# Mutating a minibinder against a 4'-phosphopantetheinyl transferase

The starting design is a 94-residue helical minibinder that lies against a 4'-phosphopantetheinyl transferase superfamily protein from Streptomycetaceae. All structures and binding changes here are a computational model's predictions, not experimental observations.

Target sequence: MGGGRPVPALLAAPGSITTRTAPVPAAARPAADAGWAPVAPAAVAERTPAGVQEAVVDCLVTHHPRLPRDRMGHRLNDAGRWLITEAVADLHGVRLSPRELARDEHRRWSVPELGLTASVAHCAAYSTVALVSGQPVGVDLQDHRDRPFAMQWLGALLGRPDGEPATMRDFAECEALIKASHIRKETFAGVRLPDWRPGWRPTNVGYLVRSADLGDGLQLALATDAPARVRWWWQPDPAAQPVRTATPTLEPAA

Starting binder: MSEKEKKIEFFKEFIKDVAGGKAKDLIKRVDKLVKSDKAFEEVVLKQAEFIAESPGDYNSQKVFLHFMMNKYKLTKESIKLVDEVLDAIEEMAD

Modelled complex:
Amino acid sequence: MGGGRPVPALLAAPGSITTRTAPVPAAARPAADAGWAPVAPAAVAERTPAGVQEAVVDCLVTHHPRLPRDRMGHRLNDAGRWLITEAVADLHGVRLSPRELARDEHRRWSVPELGLTASVAHCAAYSTVALVSGQPVGVDLQDHRDRPFAMQWLGALLGRPDGEPATMRDFAECEALIKASHIRKETFAGVRLPDWRPGWRPTNVGYLVRSADLGDGLQLALATDAPARVRWWWQPDPAAQPVRTATPTLEPAA
Amino acid sequence: MSEKEKKIEFFKEFIKDVAGGKAKDLIKRVDKLVKSDKAFEEVVLKQAEFIAESPGDYNSQKVFLHFMMNKYKLTKESIKLVDEVLDAIEEMAD
């Protein structure tokens, strides 16, 4: 693996205070989140429908310093575009500039020359990039924060009964769904998320959604329009080469 | 500063962050419209609360703002301003 690569100044900005040492994960919970949990993998495997030729979503999780001037939690498009180009270089061997990334007619990131779709998200000290060939993709990261107003609104929007709020998982899945789909307001209005289970779950708008608890209070969600195997990559800083992992872990159990 | 005033100021700071060179005009129009359109003031207050809980979640912020825009009966001028804010949020979304 080559040494560090140049990192744009925005991504390498100093001064971020992070608790990069994630909390010890809750005591391992068996089975309900099979194949996605950041627990050492017993024999839990992501299941694929038999006989289906599947695309592969490459999903990178990157630890990086907080960007300067993140007073309102804004993310800079330049940082996200740079991370996409680095992921393409690392995984597909093609060096692009961020200006060579395109948005399709539905504002999804793409690399038309390679037939790739991309999505990027930032939360706290982490970023994620998802890449897939030949189908749309959306990715989101959410941290646990007290969001009673937003969660009450989203619960109502999703049709939850009697003021039941949405969860952080619901929020991440909805964000990923918006990013993957060509439908903005209409898709989000009237969207229903089926009960959570491991793996891809169909929504009522023709897209699939899935999510995983990464530990350290983070949920990662993915959305796409056809089943795909997910390949995980961990990157401890933006200059490092990503490494394959069974699931990303933000901190190993002690 | 009152709770309302804090939320309105926060919304205007958000516009500075997302709207670039258009920010000054949008902020001036916000100041006018919160005084003349009570429904618009309510949309601003709720949008500020949503943004404060969901910093950086531009896709959800635009969905919420659009939802609020359709929930209230806004004047024509307020609708136009909200549409311009939605465009600015859209440019920030990844």

Binder helices 3 and 4 set F50, V63, F64 and F67 against a hydrophobic surface that includes target F149, W153, L157 and F171. In the loop between them, binder D57 forms salt bridges with target R145 and R147. Helix 1 rests near target M72, and the acidic end of helix 5 meets target R107.

Each trial makes a mutation in the reference, meaning the best design so far, and is compared with it.

## Trial 1: E53R

E53R ranks worse and is dropped. In helix 3, the glutamate lies along target R147, P148 and F149 and hydrogen-bonds to the backbone of F149 and A150. Arginine keeps only the F149 contact, and the binder adopts a different pose. A carboxylate can accept hydrogen bonds from backbone NH groups, whereas arginine cannot and brings positive charge toward target R147, which plausibly explains the loss.

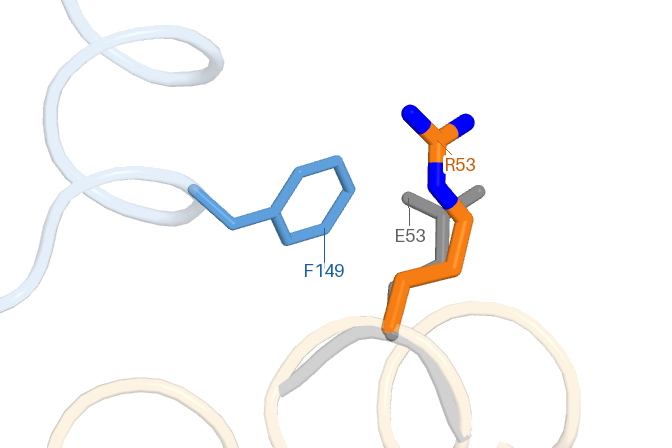
E53R near target F149, with the old binder laid onto the new pose; close-ups show the old side chain in gray, the new one in orange and target residues in blue. In every panel, a dashed line is a polar contact in that particular model; the text counts only contacts that most of the models share.

## Trial 2: H66Y

H66Y leaves predicted affinity about the same. The helix 4 histidine touches target K185, and the larger tyrosine also reaches target E186. Elsewhere, binder D94 gains a salt bridge with target R103. These additions bring no clear benefit, so histidine stays.

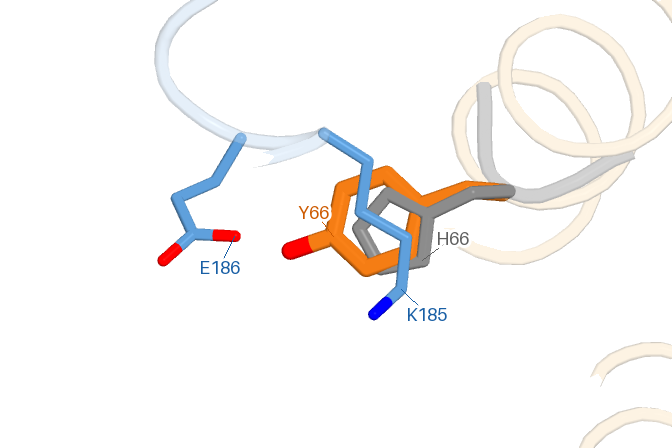
H66Y beside target K185 and E186.

## Trial 3: F64M

With F64M, computed binding goes down sharply, and the mutation is discarded. The phenylalanine in helix 4 sits against target F149 and W153, while the methionine variant cannot be placed on the target reliably. Methionine is also hydrophobic, so the likely requirement is a flat, rigid ring that fits these aromatic neighbors.

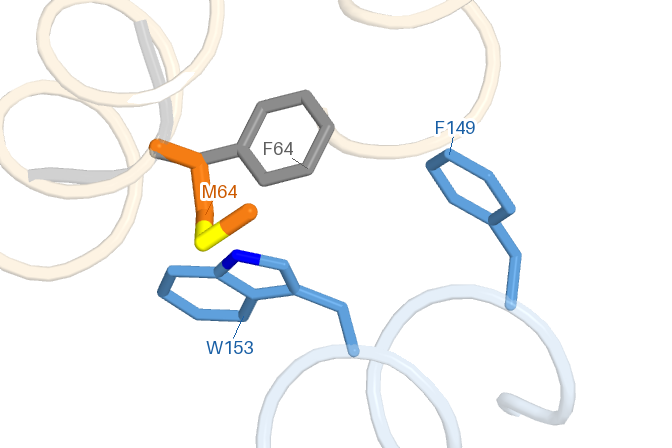
F64M with target F149 and W153, the variant laid onto the earlier design's pose.

## Trial 4: E49T

E49T is predicted to bind more tightly and becomes the reference. Both glutamate and threonine touch target F149 from helix 3, so the contacts alone do not explain the gain. Possibly a small, neutral side chain with a methyl group suits the aromatic ring better than a carboxylate that prefers water.

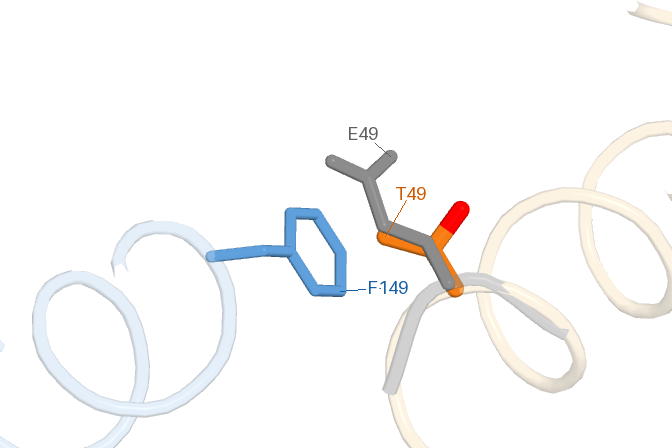
E49T next to target F149.

## Trial 5: K62N

K62N ranks far worse, leaving the E49T design as the reference. The helix 4 lysine rests against target K185, and with asparagine the model finds no dependable binding arrangement. Two lysines offer no charge attraction, so the long hydrocarbon stem may be what matters, though that contact hardly explains so large an effect.

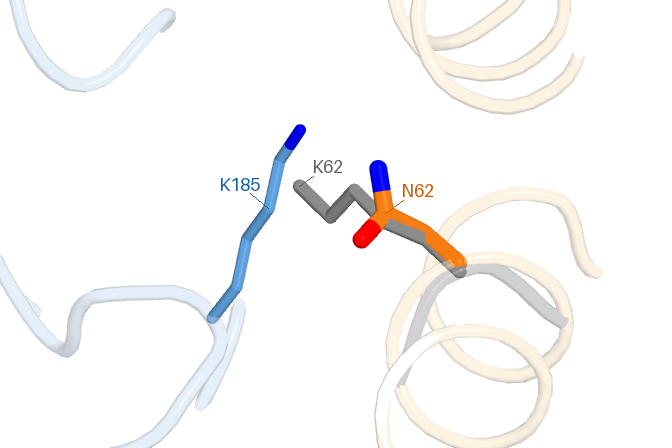
K62N with target K185, the variant laid onto the earlier design's pose.

## Trial 6: S54T

Computed binding holds about level with S54T, which is not kept. Serine, in the loop after helix 3, only grazes target R145, R147, A150 and F171. Threonine, with its extra methyl group, settles against F171, and binder H66 picks up target E186, but the added contact is apparently too modest to matter.

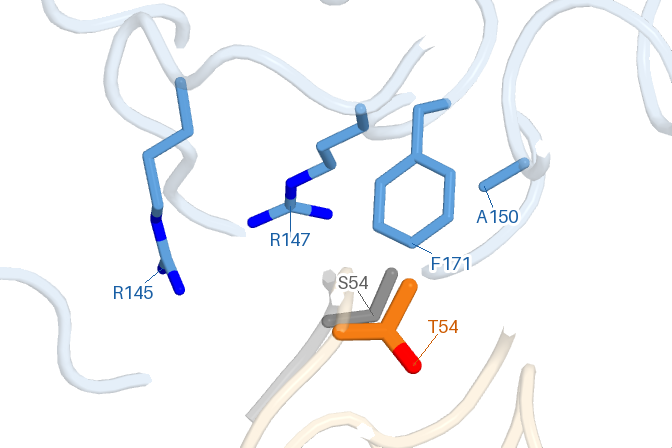
S54T among target R145, R147, A150 and F171.

## Trial 7: S60M

Predicted affinity rises with S60M, and the reference now carries E49T and S60M. Serine in helix 4 touches target F171 and hydrogen-bonds to target E175. Methionine gives up the side-chain hydrogen bond, keeps the one from its backbone, and extends among target W153, L154, F171, C174 and E175. It seems to fill a largely hydrophobic pocket that serine is too short to occupy.

The surroundings adjust too. Binder N59 gains a hydrogen bond to target E175, perhaps compensating for serine's, while binder H66 reaches target E186 and binder L86 meets target K185. Binder E91 loses its salt bridge with target R107.

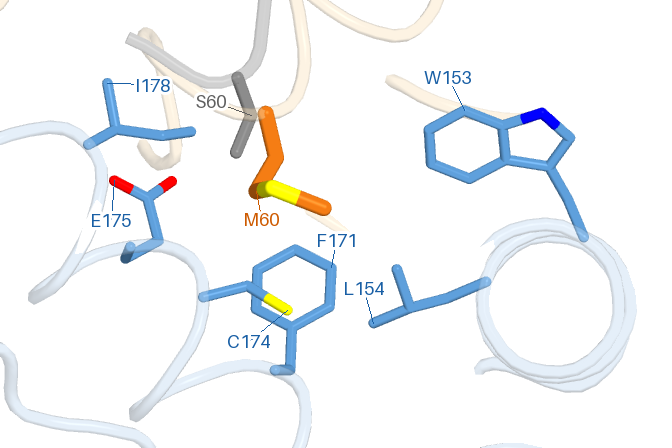
S60M among target W153, L154, F171, C174, E175 and I178.

## Trial 8: F67D

F67D ranks about the same and is not carried forward. The helix 4 phenylalanine covers target W153 and L157. Aspartate instead hydrogen-bonds to W153, and the salt bridge from binder E91 to target R107 returns. The polar contacts may offset the lost packing, or this position may be exposed enough to accept either chemistry.

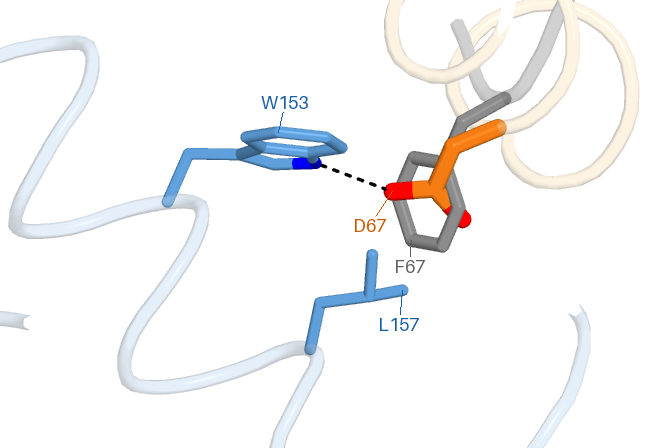
F67D beside target W153 and L157.

## Trial 9: H66Y

On the present reference, H66Y again makes no real difference to computed binding, so histidine remains. Both rings now touch target K185 and E186, and tyrosine adds no new partner. Contacts appear elsewhere, including binder F14 with target M72 and binder E91 with target R107, without evident benefit.

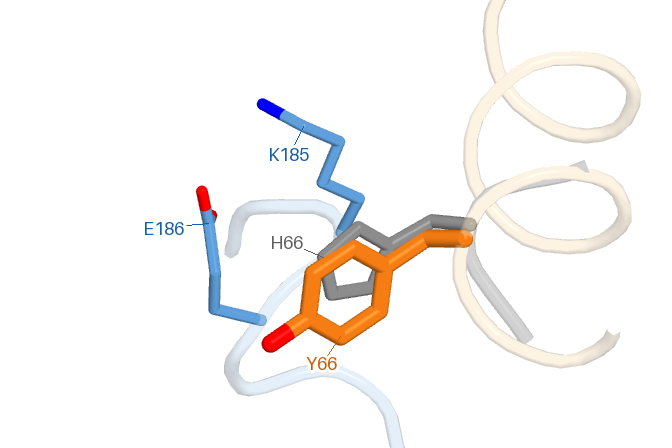
H66Y with target K185 and E186.

## Trial 10: D94E

Predicted affinity is essentially unchanged by D94E, and the reference stands. The binder's last residue touches target V120 either way, but the longer glutamate also hydrogen-bonds to target H122. The salt bridge from binder E91 to target R107 reappears as well. A hydrogen bond from a chain end, which is often mobile, may be worth little.

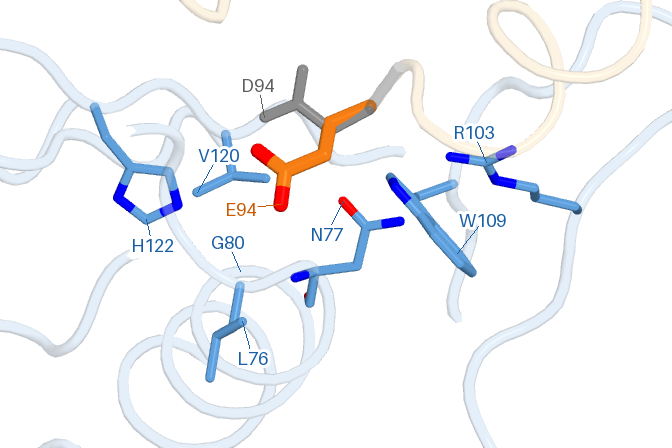
D94E with nearby target residues, including R103, W109, V120 and H122.

## Trial 11: S54T

S54T ranks level with the reference this time too and is set aside. Serine skims target R147, A150 and F171, while threonine makes firmer contact with F171, and binder E91 again pairs with target R107. Either small hydroxyl side chain seems to serve, with or without methionine at binder position 60.

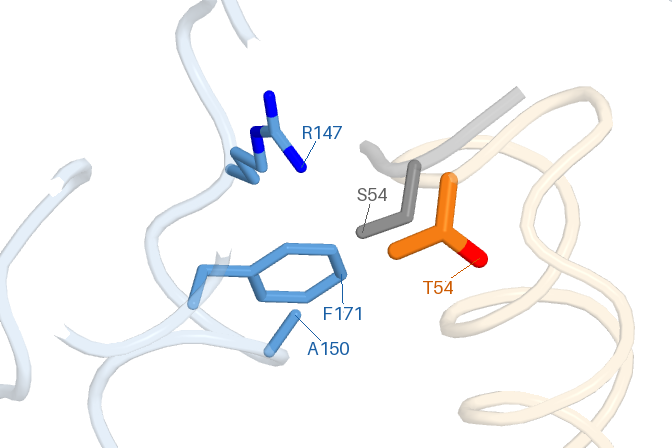
S54T near target R147, A150 and F171.

## Trial 12: Y58K

Y58K is predicted to bind about as tightly, so tyrosine stays. Although this helix 4 residue contacts target H74 in the starting design, in the reference it only brushes target E175. Lysine brushes target N77 and E175 without forming a salt bridge, which may be why its charge does not help. Binder F10 and F14 gain contacts with target R71 and M72, respectively.

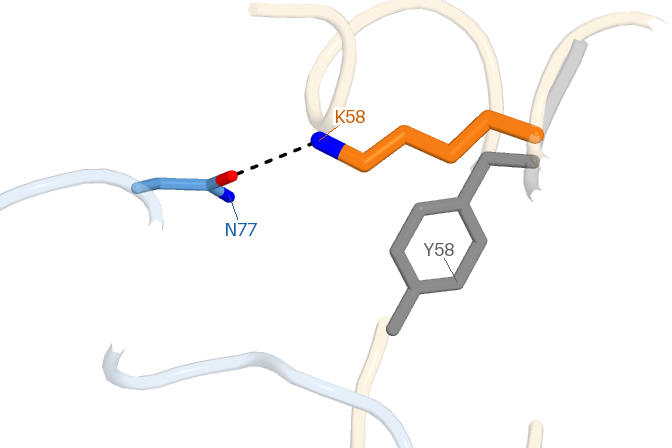
Y58K near target N77.

## Trial 13: E91V

Computed binding stays much the same with E91V, which is not adopted. In the reference, this helix 5 glutamate makes only glancing contact with target R107. Valine hydrogen-bonds to R107 through its backbone, and new contacts include binder M92 with target H74. The glutamate's salt bridge comes and goes between trials, consistent with its charge being dispensable.

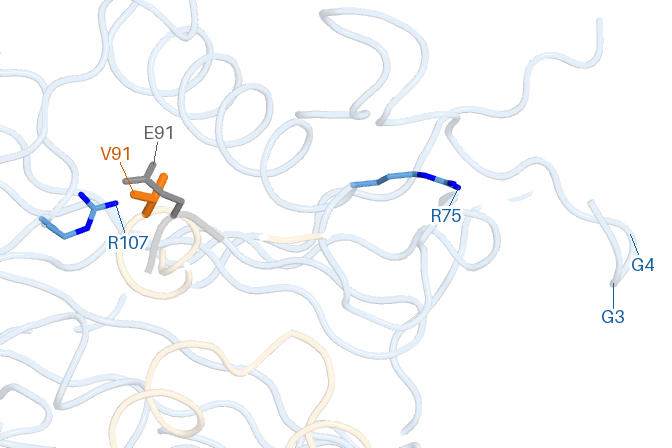
E91V with target G3, G4, R75 and R107.

## Trial 14: E90D

E90D neither raises nor lowers predicted affinity appreciably, and the reference is retained. The helix 5 glutamate lies against target R107 and forms a salt bridge with it. The shorter aspartate keeps the bridge and trades the packing for a backbone hydrogen bond. Binder L86 loses target K185 while binder Y58 and M92 gain contacts near target M72 and H74, apparently an even exchange.

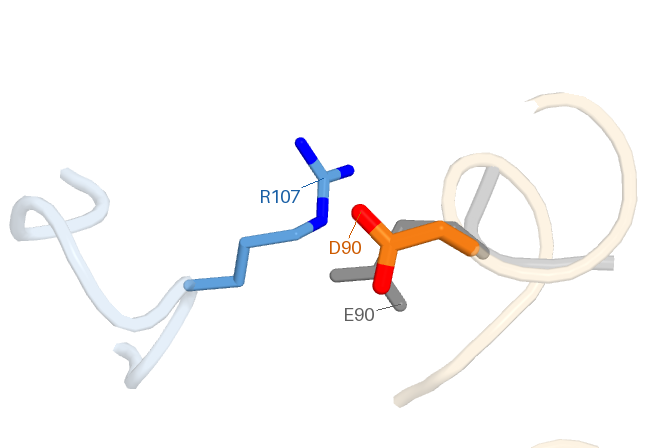
E90D beside target R107.

## Trial 15: E90K

E90K also ranks about the same and is not kept. Lysine loses the salt bridge but still lies against target R107 and hydrogen-bonds to it through the backbone. Binder E91 picks up a bridge to R107, which may cushion the charge reversal. Since glutamate, aspartate and lysine fare alike, position 90 does not appear to need an acid.

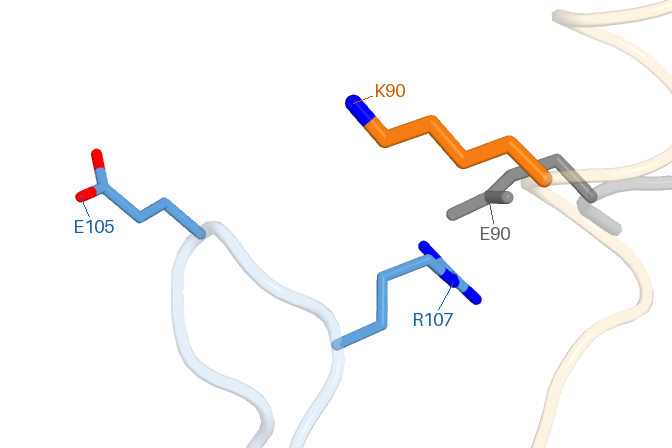
E90K with target E105 and R107.

## Trial 16: I51Q

I51Q leaves computed binding about where it is, so isoleucine stays. Neither side chain at this helix 3 position makes persistent contact with the target, which probably explains the tolerance. The backbone of binder E53 gains a hydrogen bond to target R145, to no clear effect.

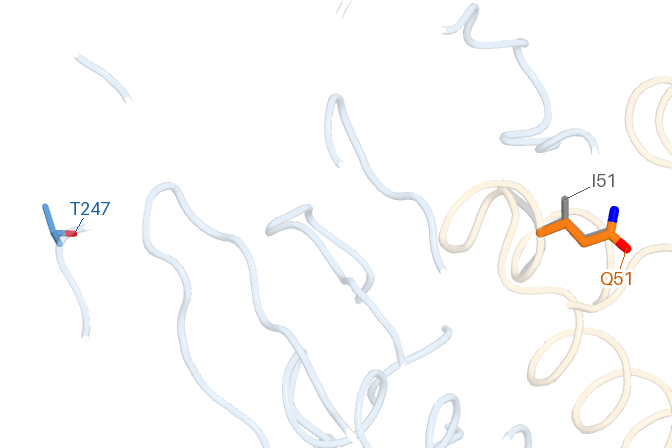
I51Q with target T247.

## What this target wants from a binder

The best design carries E49T and S60M. It has a confidently modelled interface and is predicted to bind far more tightly than the starting design.

Final binder: MSEKEKKIEFFKEFIKDVAGGKAKDLIKRVDKLVKSDKAFEEVVLKQATFIAESPGDYNMQKVFLHFMMNKYKLTKESIKLVDEVLDAIEEMAD

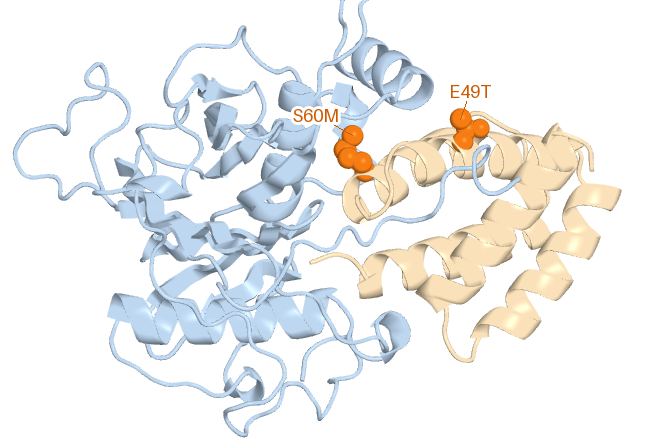
The whole final complex, with the target in pale blue, the binder in pale orange and side chains that differ from the start as orange spheres.

The predictions favor an interface carried by binder helices 3 and 4. They prefer a long hydrophobic side chain such as methionine at position 60, reaching toward target W153, L154 and F171, and phenylalanine at 64 against target F149 and W153. They also favor small, neutral threonine at 49, glutamate at 53 to meet the backbone of target F149 and A150, and lysine at 62. Binder F50, D57, N59 and V63 make central contacts too, but are untested.

Binder positions 51, 54, 58, 66, 67, 90, 91 and 94 tolerate the substitutions tried, and extra contacts there bring no clear predicted gain. The changes the predictions warn against are reversing the charge at 53, shortening lysine 62 to asparagine, and replacing the ring at 64 with a flexible chain.